Researcher: The starting design is a nanobody against protein C10 of Bemisia tabaci. How does it sit?

Target: MGDSSTFDVETAKAALMDILEAFEKHEQAPKLEQAKKNCGNDMLKTMQYVFPILVQIQMDVIKKYGFSDDRKGIVQFTQEIKVLEQEDETIMNLHGQIRSYFMPPINITNEALL

Starting nanobody: QVQLQESGGGLVQAGGSLRLTCALSERISSIDWLGWFRQPPGKEREFVASLLVTVDITHYTDSVKGRFTISRDNAENTLYLQMNSLKTEDTAVYYCAALRFNLRNLDEVYEYWGQGTQVTVSS

Backbone model:
């Protein structure tokens, strides 16, 4: 059992916490911070300069948890988290914190989700 | 090279609905970001809605939030924009766009645009 899958609730929590830490401490984090400052509220610039860094950092973390080092891996990770977050409030909260890194500073109606 | 083709535009009365379709020449699984922009008459092109595919995150500009829904069909390689409760201010040419990130070289982001479809909302 247990067994239900190799990526269980406790492992998912560890992965999500590692991603959140990596957004601040990864070797690309200074570049991420500079990109956020340069892009401000501009969604086109943000998707060109900020989102790729966030996705890359996520990929680097999740490969330690057995996901492939490509788009397929991060898509699969995301789908598994979406399933688990329906069952676990901590996963939902952690995933929500990750999602908040993808929100531009302006149009802050989405800040209420933090 | 990703080719994008919009359809579904037209003339509609205020309060009505339209569904825009964007057909992609490649699988959505090879795309990192999909979105809709619009260009109102005499104005600059502006962001409407997006889907960051790899992490499944959606964004909407404030003026369409609650009225527009972005979605996709991976099997049909198609992106949608469901537009409800349309207002005359929504009149614009709507463009589908895609981004592919080079996750091995973050200096390279490739963007692709459709040719646009006209949406006209009359009162």
């Amino acid at each position: 059992m247990g067994d239900s899958s190799t990526f269980d609730v406790e492992t998912a929590k560890a992965a999500l916490m590692d991603i959140l830490e990596a957004f601040e401490k990864h070797e690309q984090a200074p570049k991420l911070e500079q990109a956020k400052k340069n892009c401000g509220n501009d969604m086109l610039k943000t998707m060109q300069y900020v989102f790729p860094i966030l996705v890359q950092i996520q990929m680097d973390v999740i490969k330690k948890y057995g996901f492939s080092d490509d788009r397929k891996g991060i898509v699969q990770f995301t789908q598994e988290i979406k399933v688990l977050e329906q069952e676990d409030e901590t996963i939902m909260n952690l995933h929500g914190q990750i999602r908040s890194y993808f929100m531009p500073p302006i149009n802050i109606t989405n800040e209420a989700l933090l | 090279q990703v080719q994008l083709q919009e359809s579904g535009g037209g003339l509609v009365q205020a309060g009505g609905s339209l569904r825009l379709t964007c057909a992609l020449s490649e699988r959505i699984s090879s795309i990192d970001w999909l979105g809709w922009f619009r260009q109102p008459p005499g104005k600059e092109r502006e962001f409407v809605a997006s889907l960051l595919v790899t992490v499944d995150i959606t964004h909407y500009t404030d003026s369409v939030k609650g009225r527009f829904t972005i979605s996709r069909d991976n099997a049909e390689n198609t992106l949608y924009l469901q537009m409800n409760s349309l207002k005359t201010e929504d009149t614009a040419v709507y463009y589908c766009a895609a981004l592919r990130f080079n996750l091995r070289n973050l200096d390279e982001v490739y963007e692709y645009w459709g040719q646009g479809t006209q949406v006209t909302v009359s009162s």

Modeller: It lies across a mostly helical surface. Its CDR2 loop meets target Phe51, Ile74, Arg99 and Phe102, CDR3 covers the stretch around target Pro52, and CDR1 reaches target Met47 and Arg71. Numbering is sequential along each chain, without an antibody scheme. The structures and all effects on binding are computed predictions, not measurements.

Researcher: That design is our baseline. Suppose the binder has glycine in place of Leu103, which touches target Val55 and Met59, and phenylalanine in place of Leu106, which touches target Pro52, Ile53 and Gln56. Is it a poorer binder?

Modeller: Yes, it is predicted to be poorer. Gly103 makes no lasting contact, and Phe106 shifts to target Val55 and Met59. One ring probably cannot cover for two leucines.

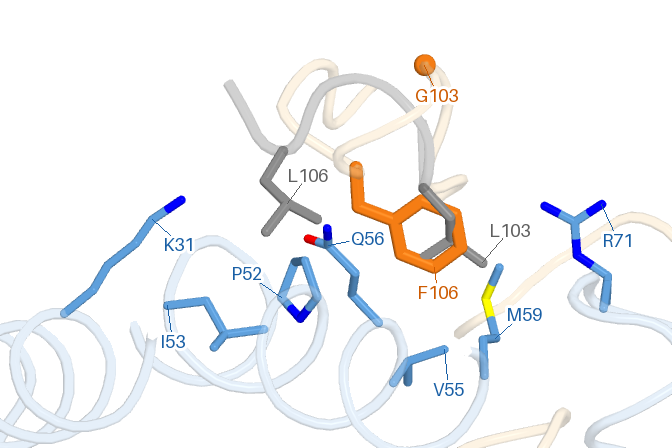
Binder Gly103 and Phe106 near target Pro52, Val55 and Met59, with old side chains gray, new ones orange and target residues blue. Only one of the repeated predictions is pictured each time, with dashes for its possible hydrogen bonds; the text counts only contacts that most of the models share.

Researcher: Take tryptophan in place of Phe101, which contacts target Phe51 and Pro52, and isoleucine in place of Val109, which grazes target Gln48 and Pro52. Does candidate or baseline bind more strongly?

Modeller: Neither; the predictions look equivalent. Trp101 adds target Val55 and a hydrogen bond to the Met47 backbone, and Ile109 meets target Gln48. Losses elsewhere, including binder Trp33 against target Phe51, may offset this.

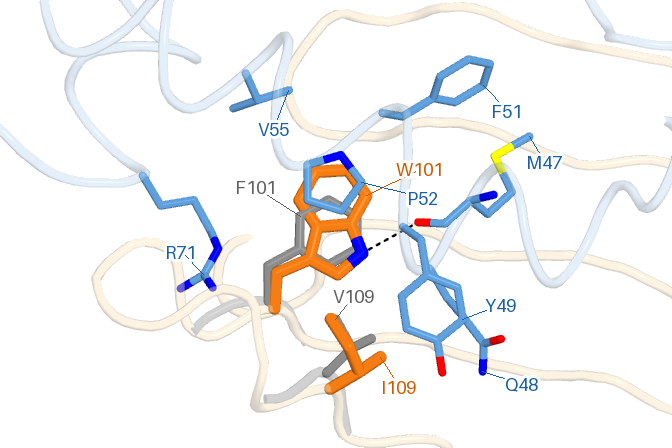
Binder Trp101 and Ile109 beside target Met47, Gln48, Phe51 and Pro52.

Researcher: Does binding survive serine in place of Asp32, which forms a salt bridge with target Arg71, and leucine in place of Ile57, which rests against target Arg99 and Phe102?

Modeller: No, predicted binding weakens greatly. Ser32 holds target Arg71 by a hydrogen bond alone, and Leu57 keeps only Phe102. The lost charge or the altered branching could be responsible.

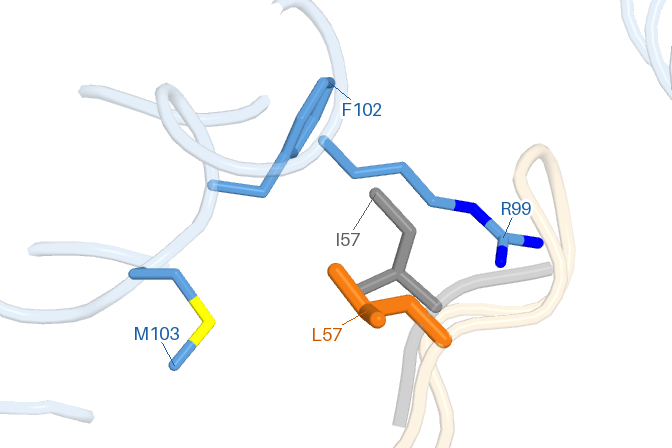
Leucine in place of binder Ile57, by target Arg99 and Phe102.

Researcher: True or false: binding is favored by isoleucine in place of Leu103, against target Val55 and Met59, with leucine in place of Arg104, which has no regular partner.

Modeller: False; the pair is predicted to disfavor it. Ile103 keeps target Met59 but loses Val55, and Leu104 finds nothing. Poorer fit or the removed positive charge may matter.

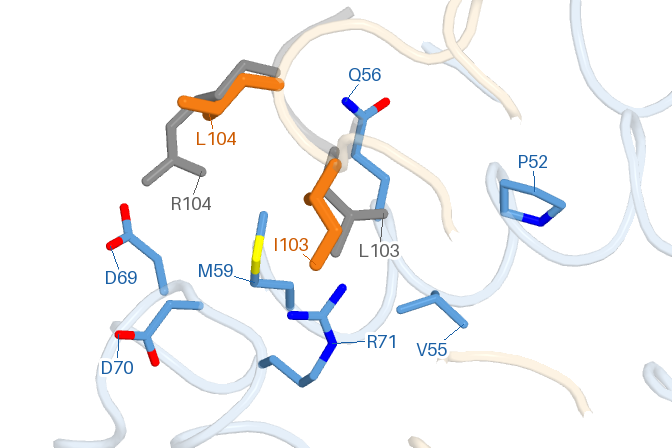
Binder Ile103 and Leu104 near target Val55, Met59 and Asp69.

Researcher: Binder Thr54 touches target Ile74 and Val75, with a backbone hydrogen bond to Thr78. Binder Glu111 hydrogen-bonds to target Gln48. Would tyrosine in place of Thr54 and serine in place of Glu111 disrupt binding?

Modeller: Yes, modelled binding suffers. Tyr54 adds target Val55, but both hydrogen bonds go, which may outweigh the extra surface.

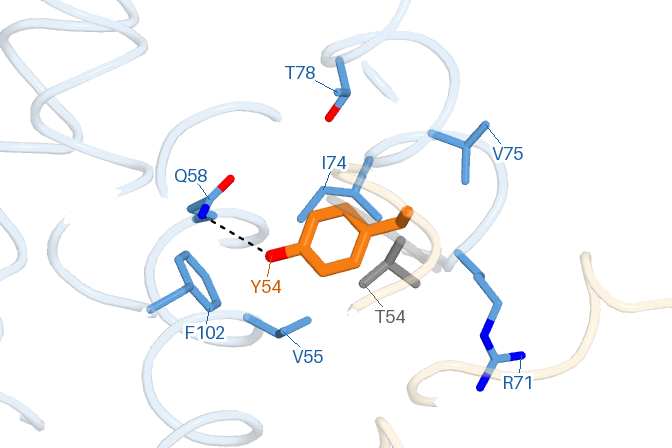
Tyrosine in place of binder Thr54, among target Val55, Ile74, Val75 and Thr78.

Researcher: Suppose we have leucine in place of that same Thr54, and isoleucine in place of binder Val55, which touches target Ile74 and Phe102. Is the binder poorer?

Modeller: No, it is predicted to be about as good. Leu54 reaches target Val55, Arg71 and Ile74, while Ile55 keeps the valine's partners. Nonpolar contact may compensate for the lost bond to target Thr78.

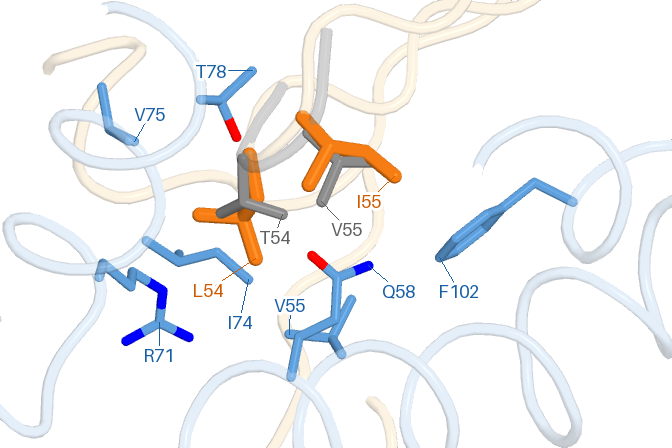
Binder Leu54 and Ile55 near target Val55, Arg71, Ile74 and Phe102.

Researcher: Compare the baseline with arginine in place of Phe101, beside target Phe51 and Pro52, plus tyrosine in place of the unengaged Arg104. Which is stronger?

Modeller: The baseline, as predicted. Arg101 and Tyr104 hydrogen-bond to the target backbone at Gln48 and Asp69 respectively, but position 101 loses target Phe51. A charge may sit badly on this nonpolar patch.

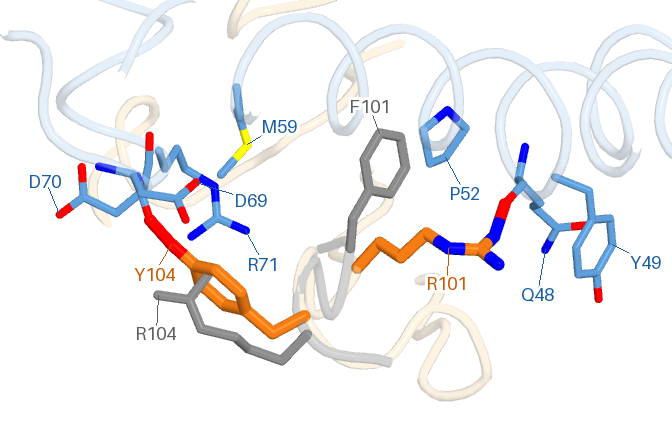
Binder Arg101 and Tyr104 near target Gln48, Pro52 and Asp69.

Researcher: Does binding survive aspartate in place of Ile57, against target Arg99 and Phe102?

Modeller: No, the predicted loss is large. Asp57 only brushes target Arg99 and leaves Phe102, and backbone hydrogen bonds from binder Thr54 and Asp56 disappear. Despite the nearby arginine, the site seems to need a hydrocarbon side chain.

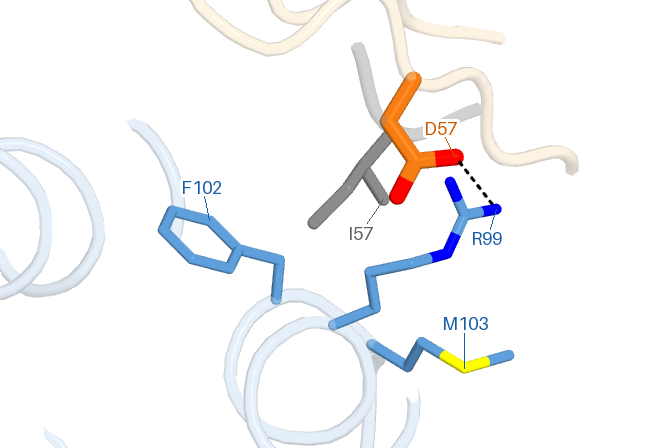
Aspartate in place of binder Ile57, by target Arg99 and Phe102.

Researcher: True or false: binding benefits from aspartate in place of Leu52, which touches target Phe51 and Phe102, with tryptophan in place of Phe101, beside target Phe51 and Pro52.

Modeller: False; predicted binding falls. Asp52 scarcely reaches either ring, while Trp101 keeps the old side-chain contacts and adds target Val55. Tryptophan is tolerated in the earlier pairing, so I suspect the carboxylate facing two aromatic rings.

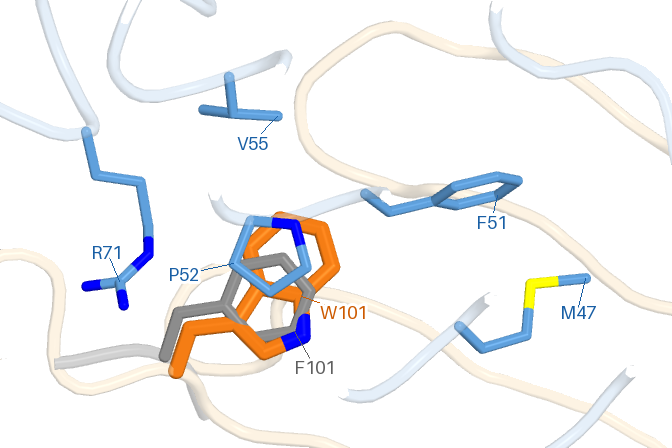
Tryptophan in place of binder Phe101, near target Phe51, Pro52 and Val55.

Researcher: Would glutamine in place of Ser29, which grazes target Arg71, and glutamate in place of Asp32, that arginine's salt-bridge partner, disrupt binding?

Modeller: Yes, it is predicted to weaken. Gln29 stays peripheral, and Glu32 keeps the salt bridge but lies less snugly against the arginine. Binder Trp33 also loses target Phe51, so longer side chains may unsettle CDR1.

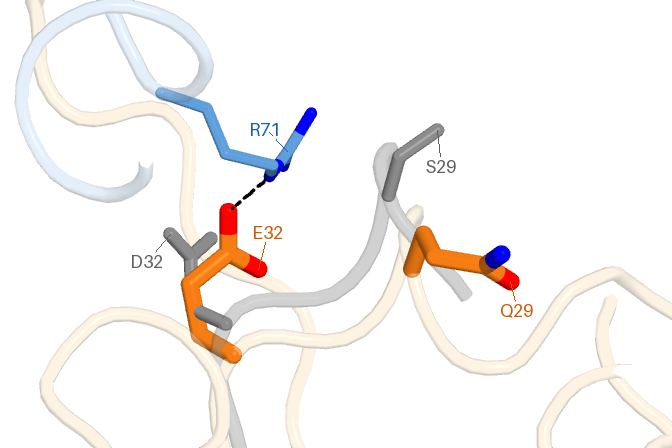
Binder Gln29 and Glu32 beside target Arg71.

Researcher: Suppose there is lysine in place of Trp33, which covers target Met47 and Phe51, and methionine in place of Leu106, against target Pro52, Ile53 and Gln56. Is that a poorer binder?

Modeller: Yes, far poorer in the prediction. The complex has no reliable arrangement, so contacts cannot be read. Trading a broad ring for a charge is the likelier cause, though it is not isolated.

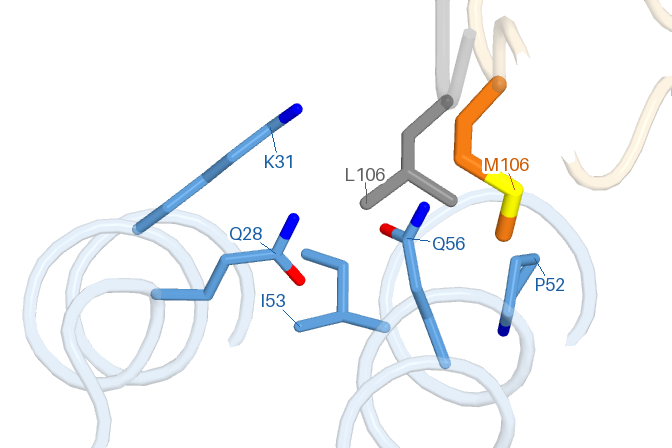
Methionine in place of binder Leu106, with target Pro52, Ile53 and Gln56.

Researcher: Set isoleucine in place of Phe101, next to target Phe51 and Pro52, against the baseline. Which binds more strongly?

Modeller: The candidate is predicted to be stronger and becomes the baseline. Ile101 keeps target Pro52 and the backbone hydrogen bond to Arg71, but gives up Phe51. A compact nonpolar side chain may let the loop settle, although the contacts do not clearly explain the gain.

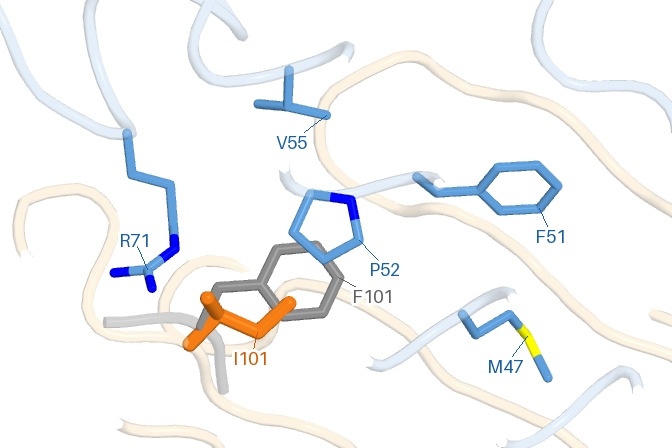
Isoleucine in place of binder Phe101, near target Phe51, Pro52 and Arg71.

Researcher: Does binding survive leucine in place of Thr54, now touching target Arg71, Ile74, Val75 and Thr78, with tyrosine in place of Leu106, against target Pro52, Ile53 and Gln56?

Modeller: Yes, and it is predicted to improve, so both carry forward. Leu54 meets target Val55, Arg71 and Ile74, and Tyr106 meets target Pro52, Val55 and Gln56. Broader cover of this helix may help, but neither replacement can claim sole credit.

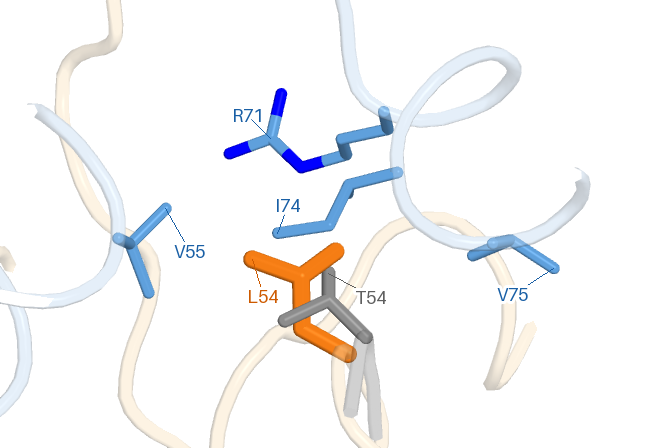
Leucine in place of binder Thr54, among target Val55, Arg71 and Ile74.

Researcher: True or false: binding is favored by serine in place of that Tyr106, and isoleucine in place of Val109, which now touches target Gln48 and Pro52.

Modeller: False; the prediction is weaker binding. Ser106 hydrogen-bonds to target Lys31 but abandons the tyrosine's three partners, while Ile109 contacts target Gln48 and Tyr49. Losing the ring is the probable cost.

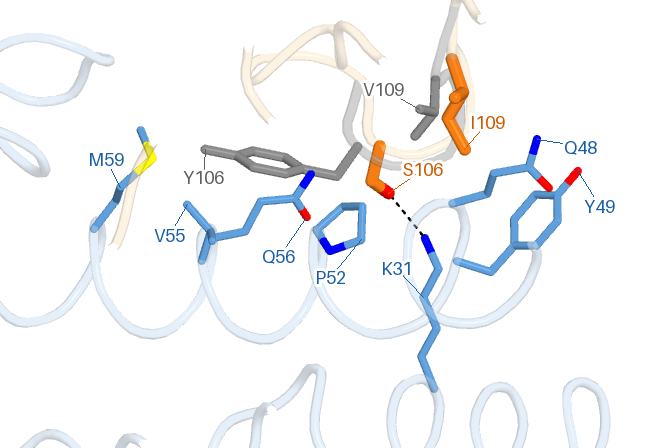
Binder Ser106 and Ile109 near target Lys31, Gln48, Tyr49 and Pro52.

Researcher: Would valine in place of Ile57, against target Arg99 and Phe102, and tryptophan in place of Asp107, salt-bridged to target Lys31, disrupt binding?

Modeller: Yes, computed binding declines. Val57 keeps both partners and adds target Met103, whereas Trp107 hardly reaches Lys31. The missing salt bridge or the smaller side chain at 57 could explain it.

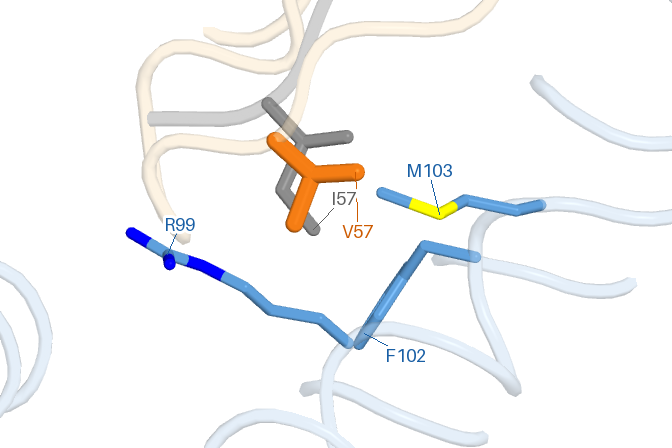
Valine in place of binder Ile57, by target Arg99, Phe102 and Met103.

Researcher: Binder His59 now touches target Met43, Met103 and Pro104 and hydrogen-bonds to the Phe102 backbone. Suppose we have isoleucine in place of His59 and alanine in place of Val109, beside target Gln48 and Pro52. Is the binder poorer?

Modeller: No, it is predicted to be better, and this becomes the baseline. Ile59 contacts target Phe51, Phe102, Met103 and Pro104. Ala109 keeps only Gln48, while binder Trp33 and Leu103 gain target Pro52. The smaller residue may allow closer seating, though either replacement could contribute.

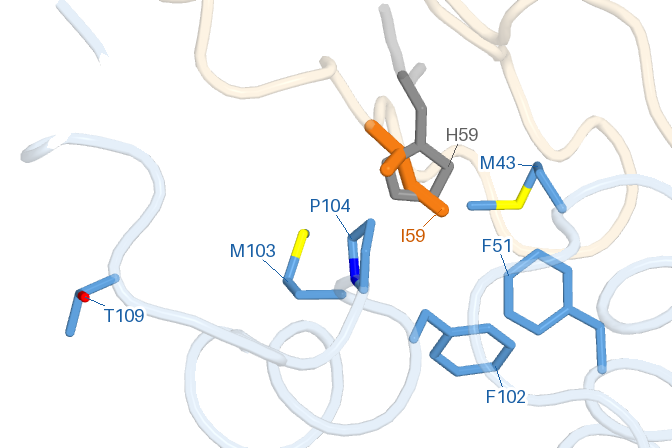
Isoleucine in place of binder His59, near target Phe51, Phe102, Met103 and Pro104.

Researcher: Which is stronger, the baseline or asparagine in place of Ile59, which has those four nonpolar partners?

Modeller: Neither; they are predicted to be equivalent. Asn59 keeps target Pro104 and restores the hydrogen bond to the Phe102 backbone. Apparently a polar bond can stand in for nonpolar contact here. Isoleucine stays.

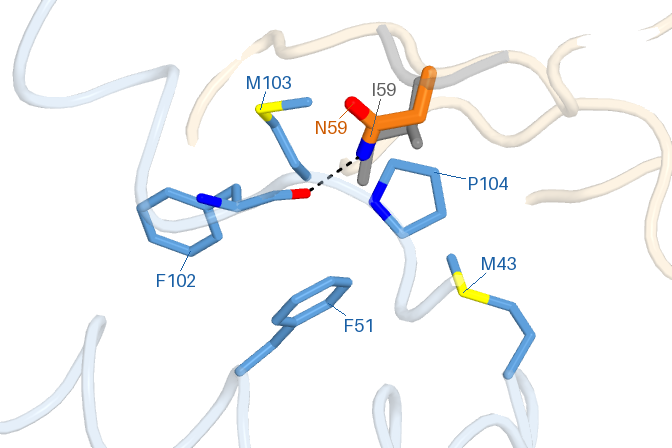
Asparagine in place of binder Ile59, by target Phe102 and Pro104.

Researcher: Does binding survive histidine in place of that Ile59, with aspartate in place of Glu111, which now only skims target Leu44?

Modeller: No, it weakens in the prediction. His59 bonds to the target Phe102 backbone and Asp111 to target Gln48, yet binder Trp33 and Leu103 lose target Pro52. Since asparagine is tolerated, histidine's bulk or the change at 111 is more suspect than polarity at 59.

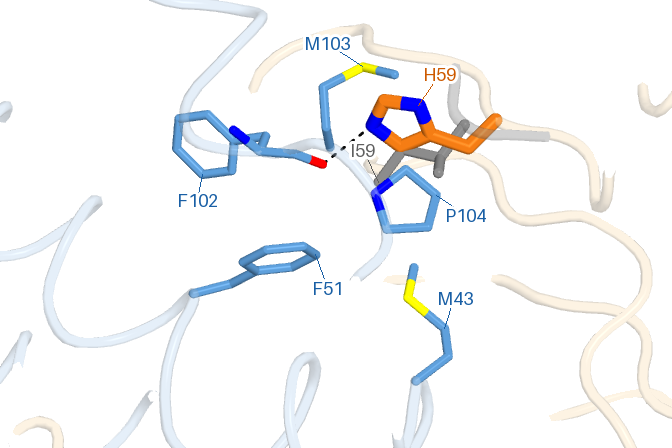
Histidine in place of binder Ile59, by target Phe102, Met103 and Pro104.

Researcher: True or false: binding is favored by leucine alone in place of Ile57, against target Arg99 and Phe102.

Modeller: False; it is predicted to be strongly disfavored. Leu57 loses target Phe102, the binder shifts, and its Trp33 leaves target Phe51 and Pro52. Leucine and isoleucine are isomers, so shape appears decisive. This may also explain the earlier drop with Ser32 and Leu57.

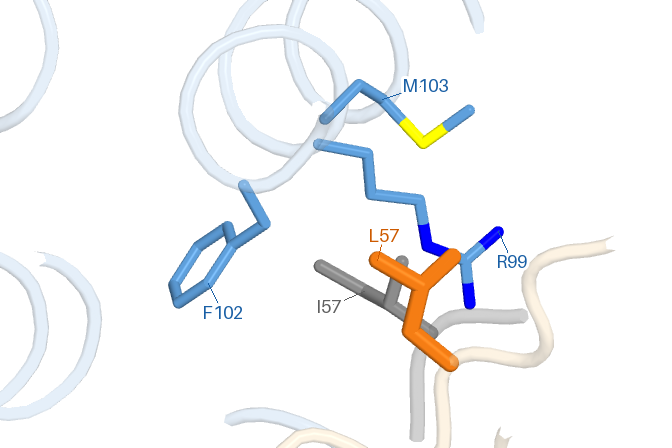
Leucine in place of binder Ile57, by target Arg99, Phe102 and Met103.

Researcher: Which design is best overall?

Modeller: The baseline carrying Leu54, Ile59, Ile101, Tyr106 and Ala109. It is predicted to bind far better than the start, with a confidently modelled interface.

Final nanobody: QVQLQESGGGLVQAGGSLRLTCALSERISSIDWLGWFRQPPGKEREFVASLLVLVDITIYTDSVKGRFTISRDNAENTLYLQMNSLKTEDTAVYYCAALRINLRNYDEAYEYWGQGTQVTVSS

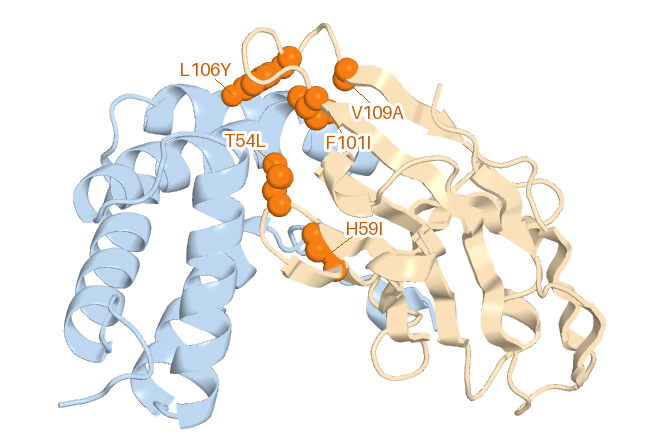
The whole final complex, with the target pale blue, the binder pale orange and side chains that differ from the start as orange spheres.

Researcher: What does this target want from a binder?

Modeller: The predictions favor well-fitted nonpolar cover of target Met47, Phe51, Pro52 and Phe102. The clearest evidence supports keeping binder Ile57 against target Arg99 and Phe102, and choosing isoleucine over phenylalanine at binder 101, beside target Pro52. Binder 59 accepts isoleucine or asparagine.

Paired replacements suggest, less firmly, keeping binder Trp33, Leu52 and Leu103, with leucine at 54, tyrosine at 106 and alanine at 109. They also favor retaining binder Asp32, opposite target Arg71, and Asp107 at the polar edge.

The predictions argue against charges at binder 33, 52, 57 or 101, against stripping 103 or 106 down to tiny side chains, and against assuming that a similar residue will fit at 57.